# Nanobody edits against a bacterial excinuclease ABC C subunit domain protein

A surface that mixes charged and nonpolar side chains poses a problem of desolvation: a binder gains by burying hydrocarbon, but must compensate each polar group it takes out of water. The target here, a bacterial excinuclease ABC C subunit domain protein, carries many residues of both kinds. All structures and effects below are model predictions, and none was tested experimentally.

Target sequence: MAWTVYILQSKKDGGYYIGCSKDVRKRLEQHNSGYNKSTKFRTPFVLLCTEIYNTQAEAYSREKQIKKYKGGNAFKKIVEECVGGGVVNRTWL

Starting nanobody (VHH): QVQLQESGGGLVQAGGSLRLSCAASGRTDDIFKRAWFRQTPGKEREFVAAIVLEIGRTLYADSVKGRLTISRGNAKNTVSLQMNVLKPDDTAVYYCAAQALDGPGVYTYWGQGTQVTVSS

Backbone model:
């Protein structure tokens, strides 16, 4: 149905993880169970925010864009807006 | 299903304070973020404040920074909005909202709203 870009924060190191999924709950559980090699030593993670897209291609493109900011000022602004619940939402339900 | 109920609205003089509360009931386990919005007639609903429940991280609209504070309430499944140094422009219906992990990625649950009126 919808593709979701999500931002997690590690409670262990305070750093972030960006991904996209059709099922954010399942993906979060996978990360926190230690299933994913790249994140297993940074658990637990907390969901900070989500952005919804109609297609996988849109979500993946957004995920890559966010990753390019490498935690700079543009990224911090995204996190601030996203915590506020995405006041500007591309798709209303 | 999640139900949200606001309380604490009313009439207050400019410069005064109010404290709003929002109680959540139902299936609240999946709620990770709570927020307050406000709306005046003829205008779009305006973001006020949000809190990520597990870590207490907050965000505020620029128009309310330093005056309004969102926090977890003392009662289970409640959040509060402490409103200080109120201005006539703060007059609005205040809605609490909640976002769930398994929802559509936006605030899915909304309260009925509570009126705040700030007289000059």
């Amino acid at each position: 149905m919808a593709w979701t870009v999500y931002i997690l924060q590690s409670k262990k190191d305070g750093g972030y993880y960006i991904g996209c999924s059709k099922d954010v709950r399942k993906r979060l559980e996978q990360h926190n169970s230690g299933y994913n090699k790249s994140t297993k030593f940074r658990t637990p993670f907390v969901l900070l925010c989500t952005e919804i897209y109609n297609t996988q291609a849109e979500a993946y493109s957004r995920e890559k864009q966010i990753k390019k900011y490498k935690g700079g000022n543009a990224f911090k602004k995204i996190v601030e807006e996203c915590v506020g619940g995405g006041v500007v939402n591309r798709t209303w339900l | 299903q999640v139900q949200l109920q606001e309380s604490g609205g009313g009439l207050v003089q400019a410069g005064g304070s109010l404290r709003l509360s929002c109680a959540a009931s139902g299936r609240t386990d999946d709620i990770f973020k709570r927020a307050w919005f406000r709306q005046t007639p003829g205008k779009e609903r305006e973001f006020v404040a949000a809190i990520v429940l597990e870590i207490g991280r907050t965000l505020y609209a620029d128009s309310v920074k330093g005056r309004l504070t969102i926090s977890r309430g003392n009662a289970k499944n409640t959040v509060s909005l402490q409103m200080n140094v109120l201005k006539p422009d703060d007059t609005a219906v205040y809605y609490c909202a909640a976002q769930a992990l398994d929802g559509p990625g936006v605030y899915t649950y909304w309260g009925q709203g509570t009126q705040v009126t700030v007289s000059s």

Numbering is sequential along each chain, not by an antibody scheme, and residues belong to the binder unless assigned to the target. Each round edited the incumbent, the best design so far, and was compared with it. The starting design had no reliably modelled binding mode.

## Positions across the three CDRs

In round 1, the V52L variant in CDR2 was predicted to recognize the target less well. Neither design could be placed with confidence, so contacts could not explain the cost of the longer side chain.

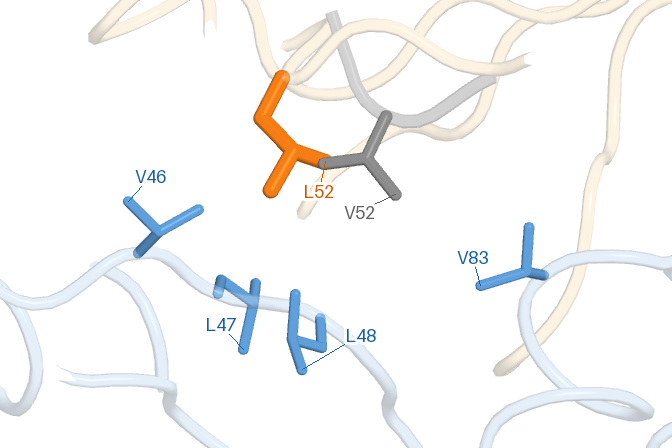
V52L with target V46, L47, L48 and V83; close-ups show old side chains in gray, new ones in orange and target residues in blue. Here and below, any dashes link polar atoms that lie close in one sampled model; the discussion ignores those that don't recur across predictions.

Round 2, G105Q in CDR3, probably brought a loss in modelled affinity. Glutamine restricts a backbone that glycine leaves flexible, but with the placement still uncertain, no cause could be assigned.

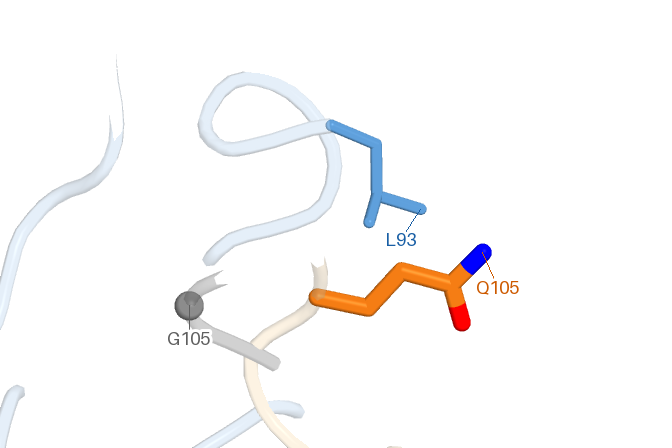
G105Q with target L93, the old binder superposed on the new pose.

With F32S in CDR1 and L59M in CDR2, in round 3, the predicted hold on the target loosened. The pair removed an aromatic ring and a side-chain branch, and the binding mode remained undefined.

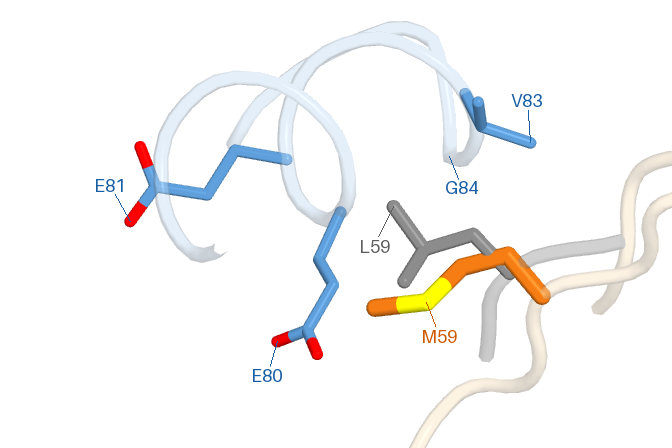
L59M with target E80, E81, V83 and G84.

Round 4 combined D30Q, E54I and G105M, one in each CDR, and computed binding fell. Removing two negative charges and adding hydrocarbon gave no dependable complex to interpret. The starting design remained the incumbent.

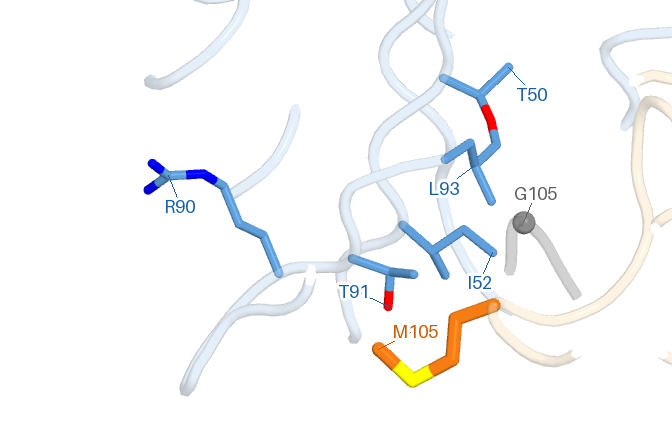
G105M with target T50, R90, T91 and L93.

## CDR2 and its neighbouring loops

After R57F in round 5, predicted binding improved. The binder now adopted a credible pose, with F57 against V83 on a target helix. Arginine is costly to bury, whereas a phenyl ring sheds water readily, which plausibly suited this nonpolar spot. R57F was carried forward.

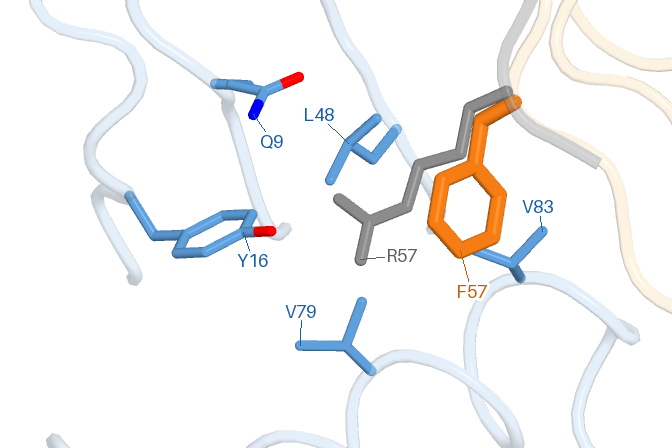
R57F with target Y16, L48, V79 and V83.

In round 6, the variant with I55F and D102H showed poorer predicted recognition. In the incumbent, I55 lay against target V46 and L48, and D102 in CDR3 formed a salt bridge with target R25. The variant could no longer be placed reliably. Crowding by the ring or loss of the charge pair could have been responsible.

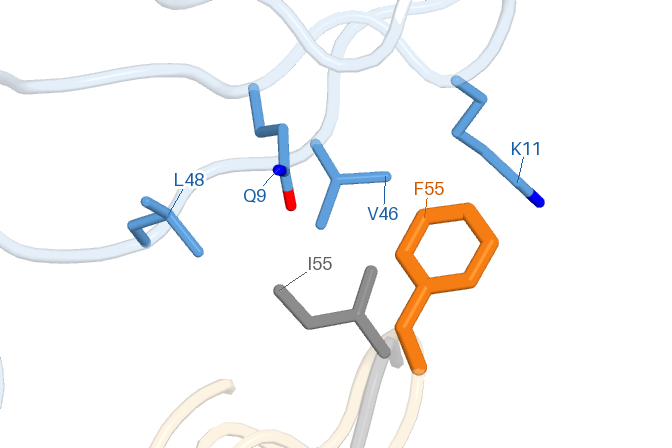
I55F with target Q9, K11, V46 and L48, the variant superposed on the earlier pose.

Round 7 introduced D29S in CDR1 with Q99E and T108A in CDR3, for a probable large gain in modelled affinity. The edited sites explained little: E99 hydrogen-bonded to target T50 as Q99 had, and positions 29 and 108 made no persistent contact before or after.

Elsewhere, E44 reached target W92, L101 moved from target L47 to target V24 and R25, and F37 left target V87. The benefit may have been indirect, and no single edit could be credited. All three entered the incumbent.

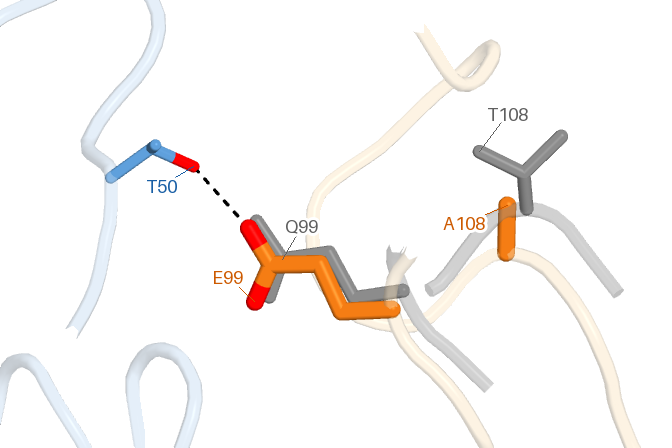
Q99E and T108A with target T50.

With E54D and I55L in round 8, the computed hold on the target loosened. D54 still touched target V46 but lacked the salt bridge that E54 had made with target K11, probably because aspartate is one methylene shorter. L55 kept target Q9 and V46 but exchanged target K11 for L48. F32 also left target L48, and E44 left target W92. Even conservative edits thus rearranged the interface.

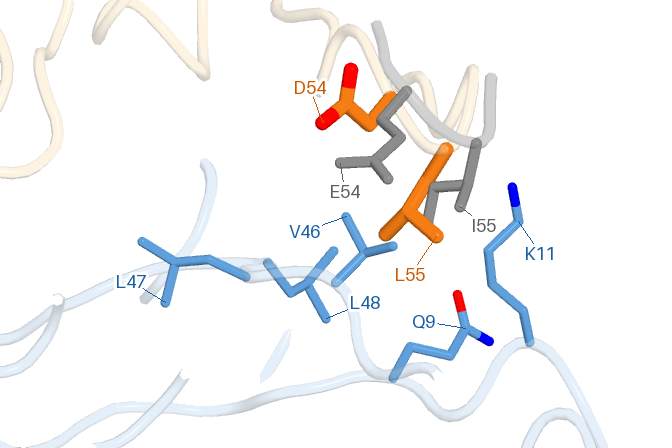
E54D and I55L with target Q9, K11, V46 and L48.

Round 9 paired F32W with V52M, and predicted binding dropped sharply. F32 had covered the target strand at L47, L48 and C49, with V52 also against target L48. The variant had no well-defined pose, suggesting that this patch could not accommodate one or both larger side chains.

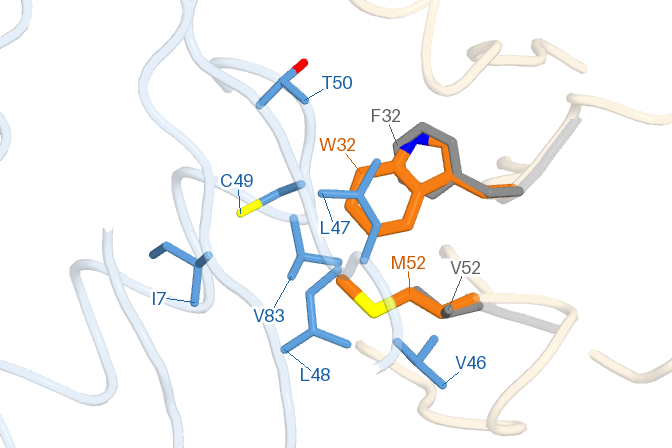
F32W and V52M with target L47, L48 and C49, the variant superposed on the earlier pose.

## CDR3 and the target's C-terminal region

After E99H and Y107T in round 10, predicted binding improved greatly. E99 had hydrogen-bonded to target T50. H99 instead bonded to both the side chain and backbone of target T91, and lay against target T91 and W92. Y107 had bonded to the backbone of target V83 and rested on target G84 and G85, whereas T107 made no lasting contact.

The pose shifted, bringing K33 and A35 against target W92 and giving K33 a hydrogen bond to the backbone of target L48. Contacts were lost between F32 and target C49, E44 and target W92, and L101 and target V24. Histidine offers both polar nitrogens and a flat face, which plausibly suited a threonine beside a tryptophan, although removing the tyrosine may also have permitted the shift. Both edits were retained.

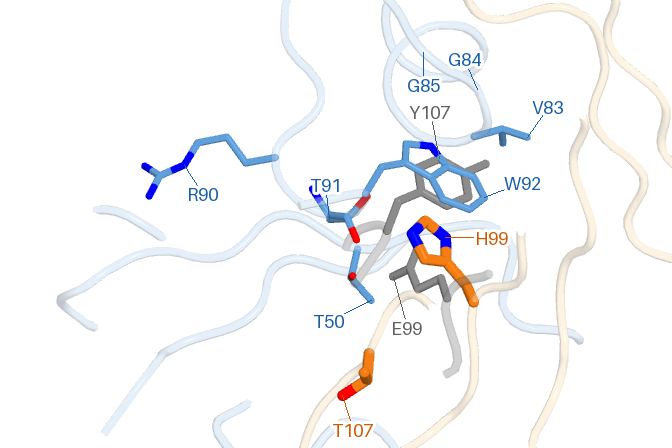
E99H and Y107T with target T50, V83, G84, G85, T91 and W92.

## The loops facing target K11, R25 and V46 to L48

In round 11, the variant carrying A50L, I55S and L101Q had much poorer predicted recognition and a different pose. A50 had only grazed target V83, whereas L50 met target L93. S55 gave up isoleucine's packing on target Q9, K11 and V46 for a hydrogen bond to the backbone of target K12. Q101 left target R25, bonding to target K11 and touching target V46. The new polar contacts apparently did not compensate for the original arrangement.

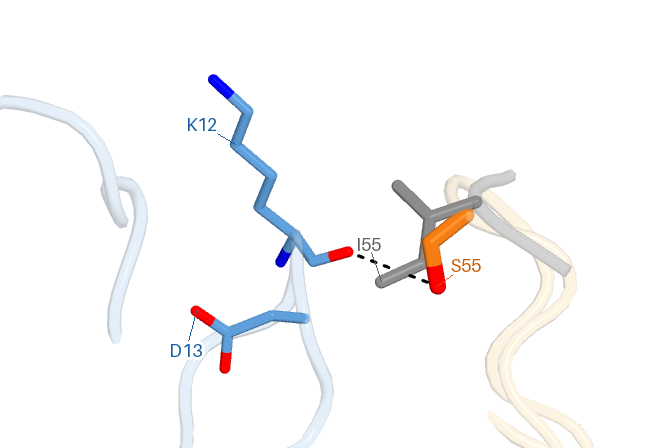
I55S with target K12 and D13, the old binder superposed on the new pose.

Round 12, F32M alone, probably caused a large loss in modelled affinity. Phenylalanine had spanned target L47 and L48, but methionine reached only the former. V52 also lost target L48, the salt bridge from E54 to target K11 disappeared, and a hydrogen bond from K33 moved from the backbone of target V83 to that of C82. The rigid ring therefore seemed to position its neighbours as well as cover the strand.

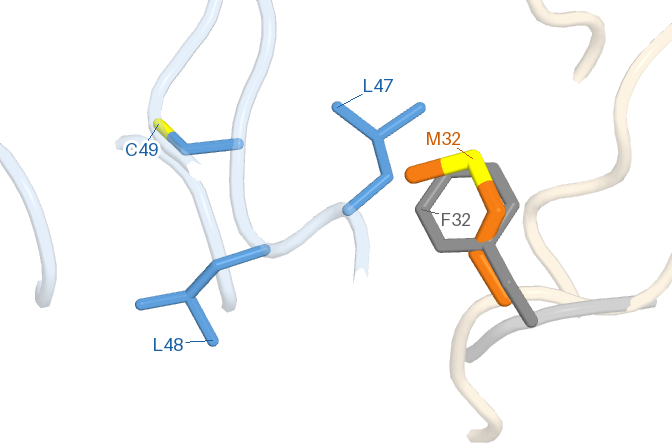
F32M with target L47, L48 and C49.

With E54R and L101V in round 13, the predicted hold loosened. R54 kept target V46 but lost the packing and salt bridge with target K11, as expected when like charges meet. V101 stayed on target R25 and added a backbone hydrogen bond to it. K33 gained a bond to the backbone of target C82, while H99 lost one to target T91. Charge reversal was a plausible cause but was not isolated.

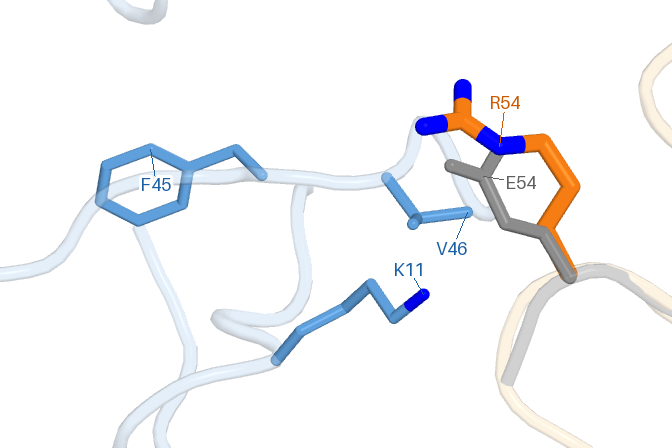
E54R with target K11, F45 and V46.

Round 14 combined F32L and I55A, and computed binding fell steeply. Like methionine, L32 touched target L47 but not L48. A55 only brushed target Q9, V46 and L48, where I55 had packed against target Q9, K11 and V46. F57 lost target L48 and E54 its packing on target K11. K33 again switched from target V83 to C82, and A50 gained target V83. The smaller side chains probably left the strand poorly covered.

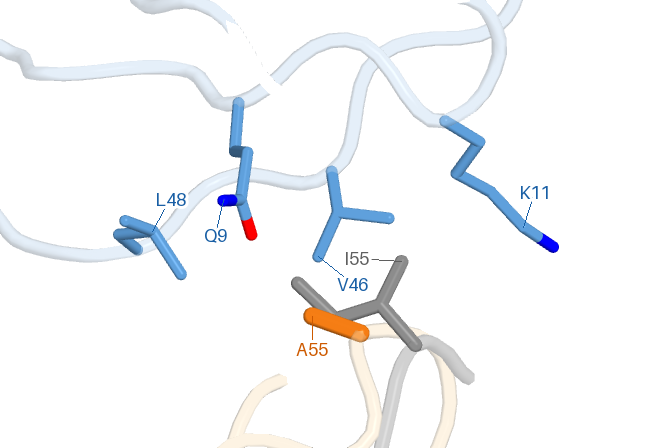
I55A with target Q9, K11, V46 and L48.

## CDR3 and the flank of CDR2

After H99Q, L101I and P104S in round 15, predicted binding was reduced. Q99 kept a hydrogen bond to target T91 and contact with target W92, but lost histidine's backbone bond and packing at target T91. I101 stayed on target R25, adding a backbone bond to it and contact with target L47. Like proline, S104 lay against target D23 and made a backbone-to-backbone bond with target V24. The loss may have reflected fewer contacts at position 99 or a more flexible loop.

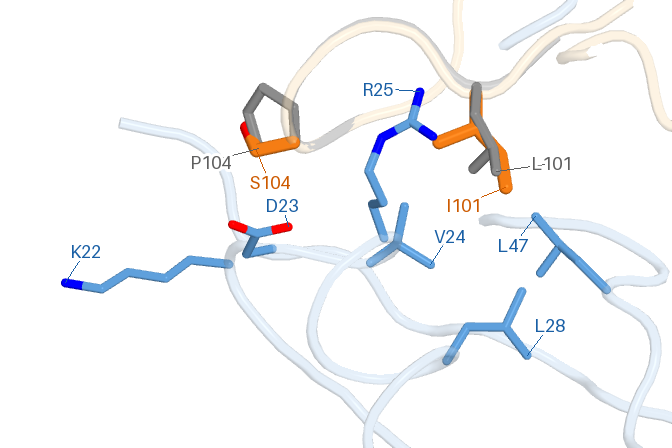
L101I and P104S with target D23, V24, R25 and L47.

In round 16, the variant with L59M and A98H showed poorer predicted recognition. L59 had touched target E80 and V83, whereas M59 kept only the glutamate. H98 was as marginal to target W92 as alanine had been. V52 lost target L48, although L101 gained target V24 and L47, and K33 bonded to the backbone of target C82. Branched leucine may have fitted the helix better, but the two edits were not separated.

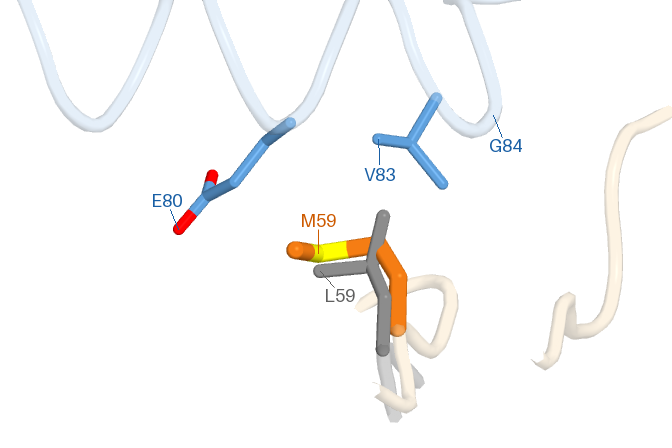
L59M with target E80, V83 and G84.

## The interface as a whole

The best design came from round 10 and differed from the start by D29S, R57F, Q99H, Y107T and T108A. It was predicted to bind far better, with a confidently modelled interface.

Final sequence: QVQLQESGGGLVQAGGSLRLSCAASGRTSDIFKRAWFRQTPGKEREFVAAIVLEIGFTLYADSVKGRLTISRGNAKNTVSLQMNVLKPDDTAVYYCAAHALDGPGVTAYWGQGTQVTVSS

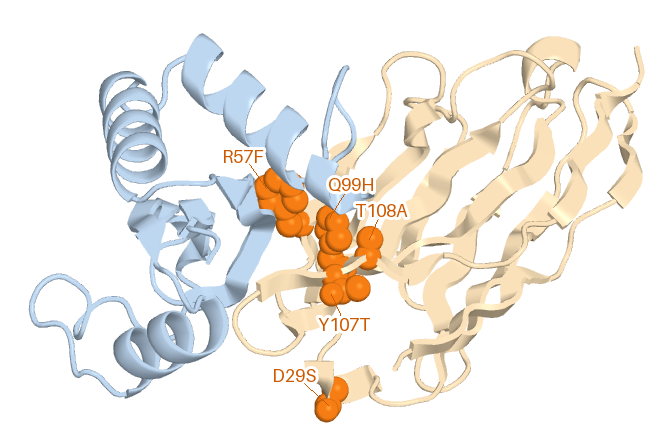
The final complex, with the target pale blue, the binder pale orange and side chains that differ from the start as orange spheres.

The predictions favored nonpolar cover of the target's V46 to L48 strand and its helix at V79 to V83, supplied by F32, V52, I55, F57 and L59. Single edits gave the clearest evidence, supporting phenylalanine over methionine at 32 and over arginine at 57.

Target W92 formed a second centre, surrounded by K33, A35, F37, A97, H99, A108 and W110. The favored design paired small residues and rings there, with histidine at 99 also bonding to target T91. Acidic side chains met the target's positive charges, E54 at target K11 and D30 at target R25, while K33 and P104 hydrogen-bonded to the target backbone.

The models argued against replacing F32, shortening or reversing the charge-bearing side chain at 54, enlarging V52, and changing the size or shape of I55. Except at position 32, these cautions rested largely on combined edits.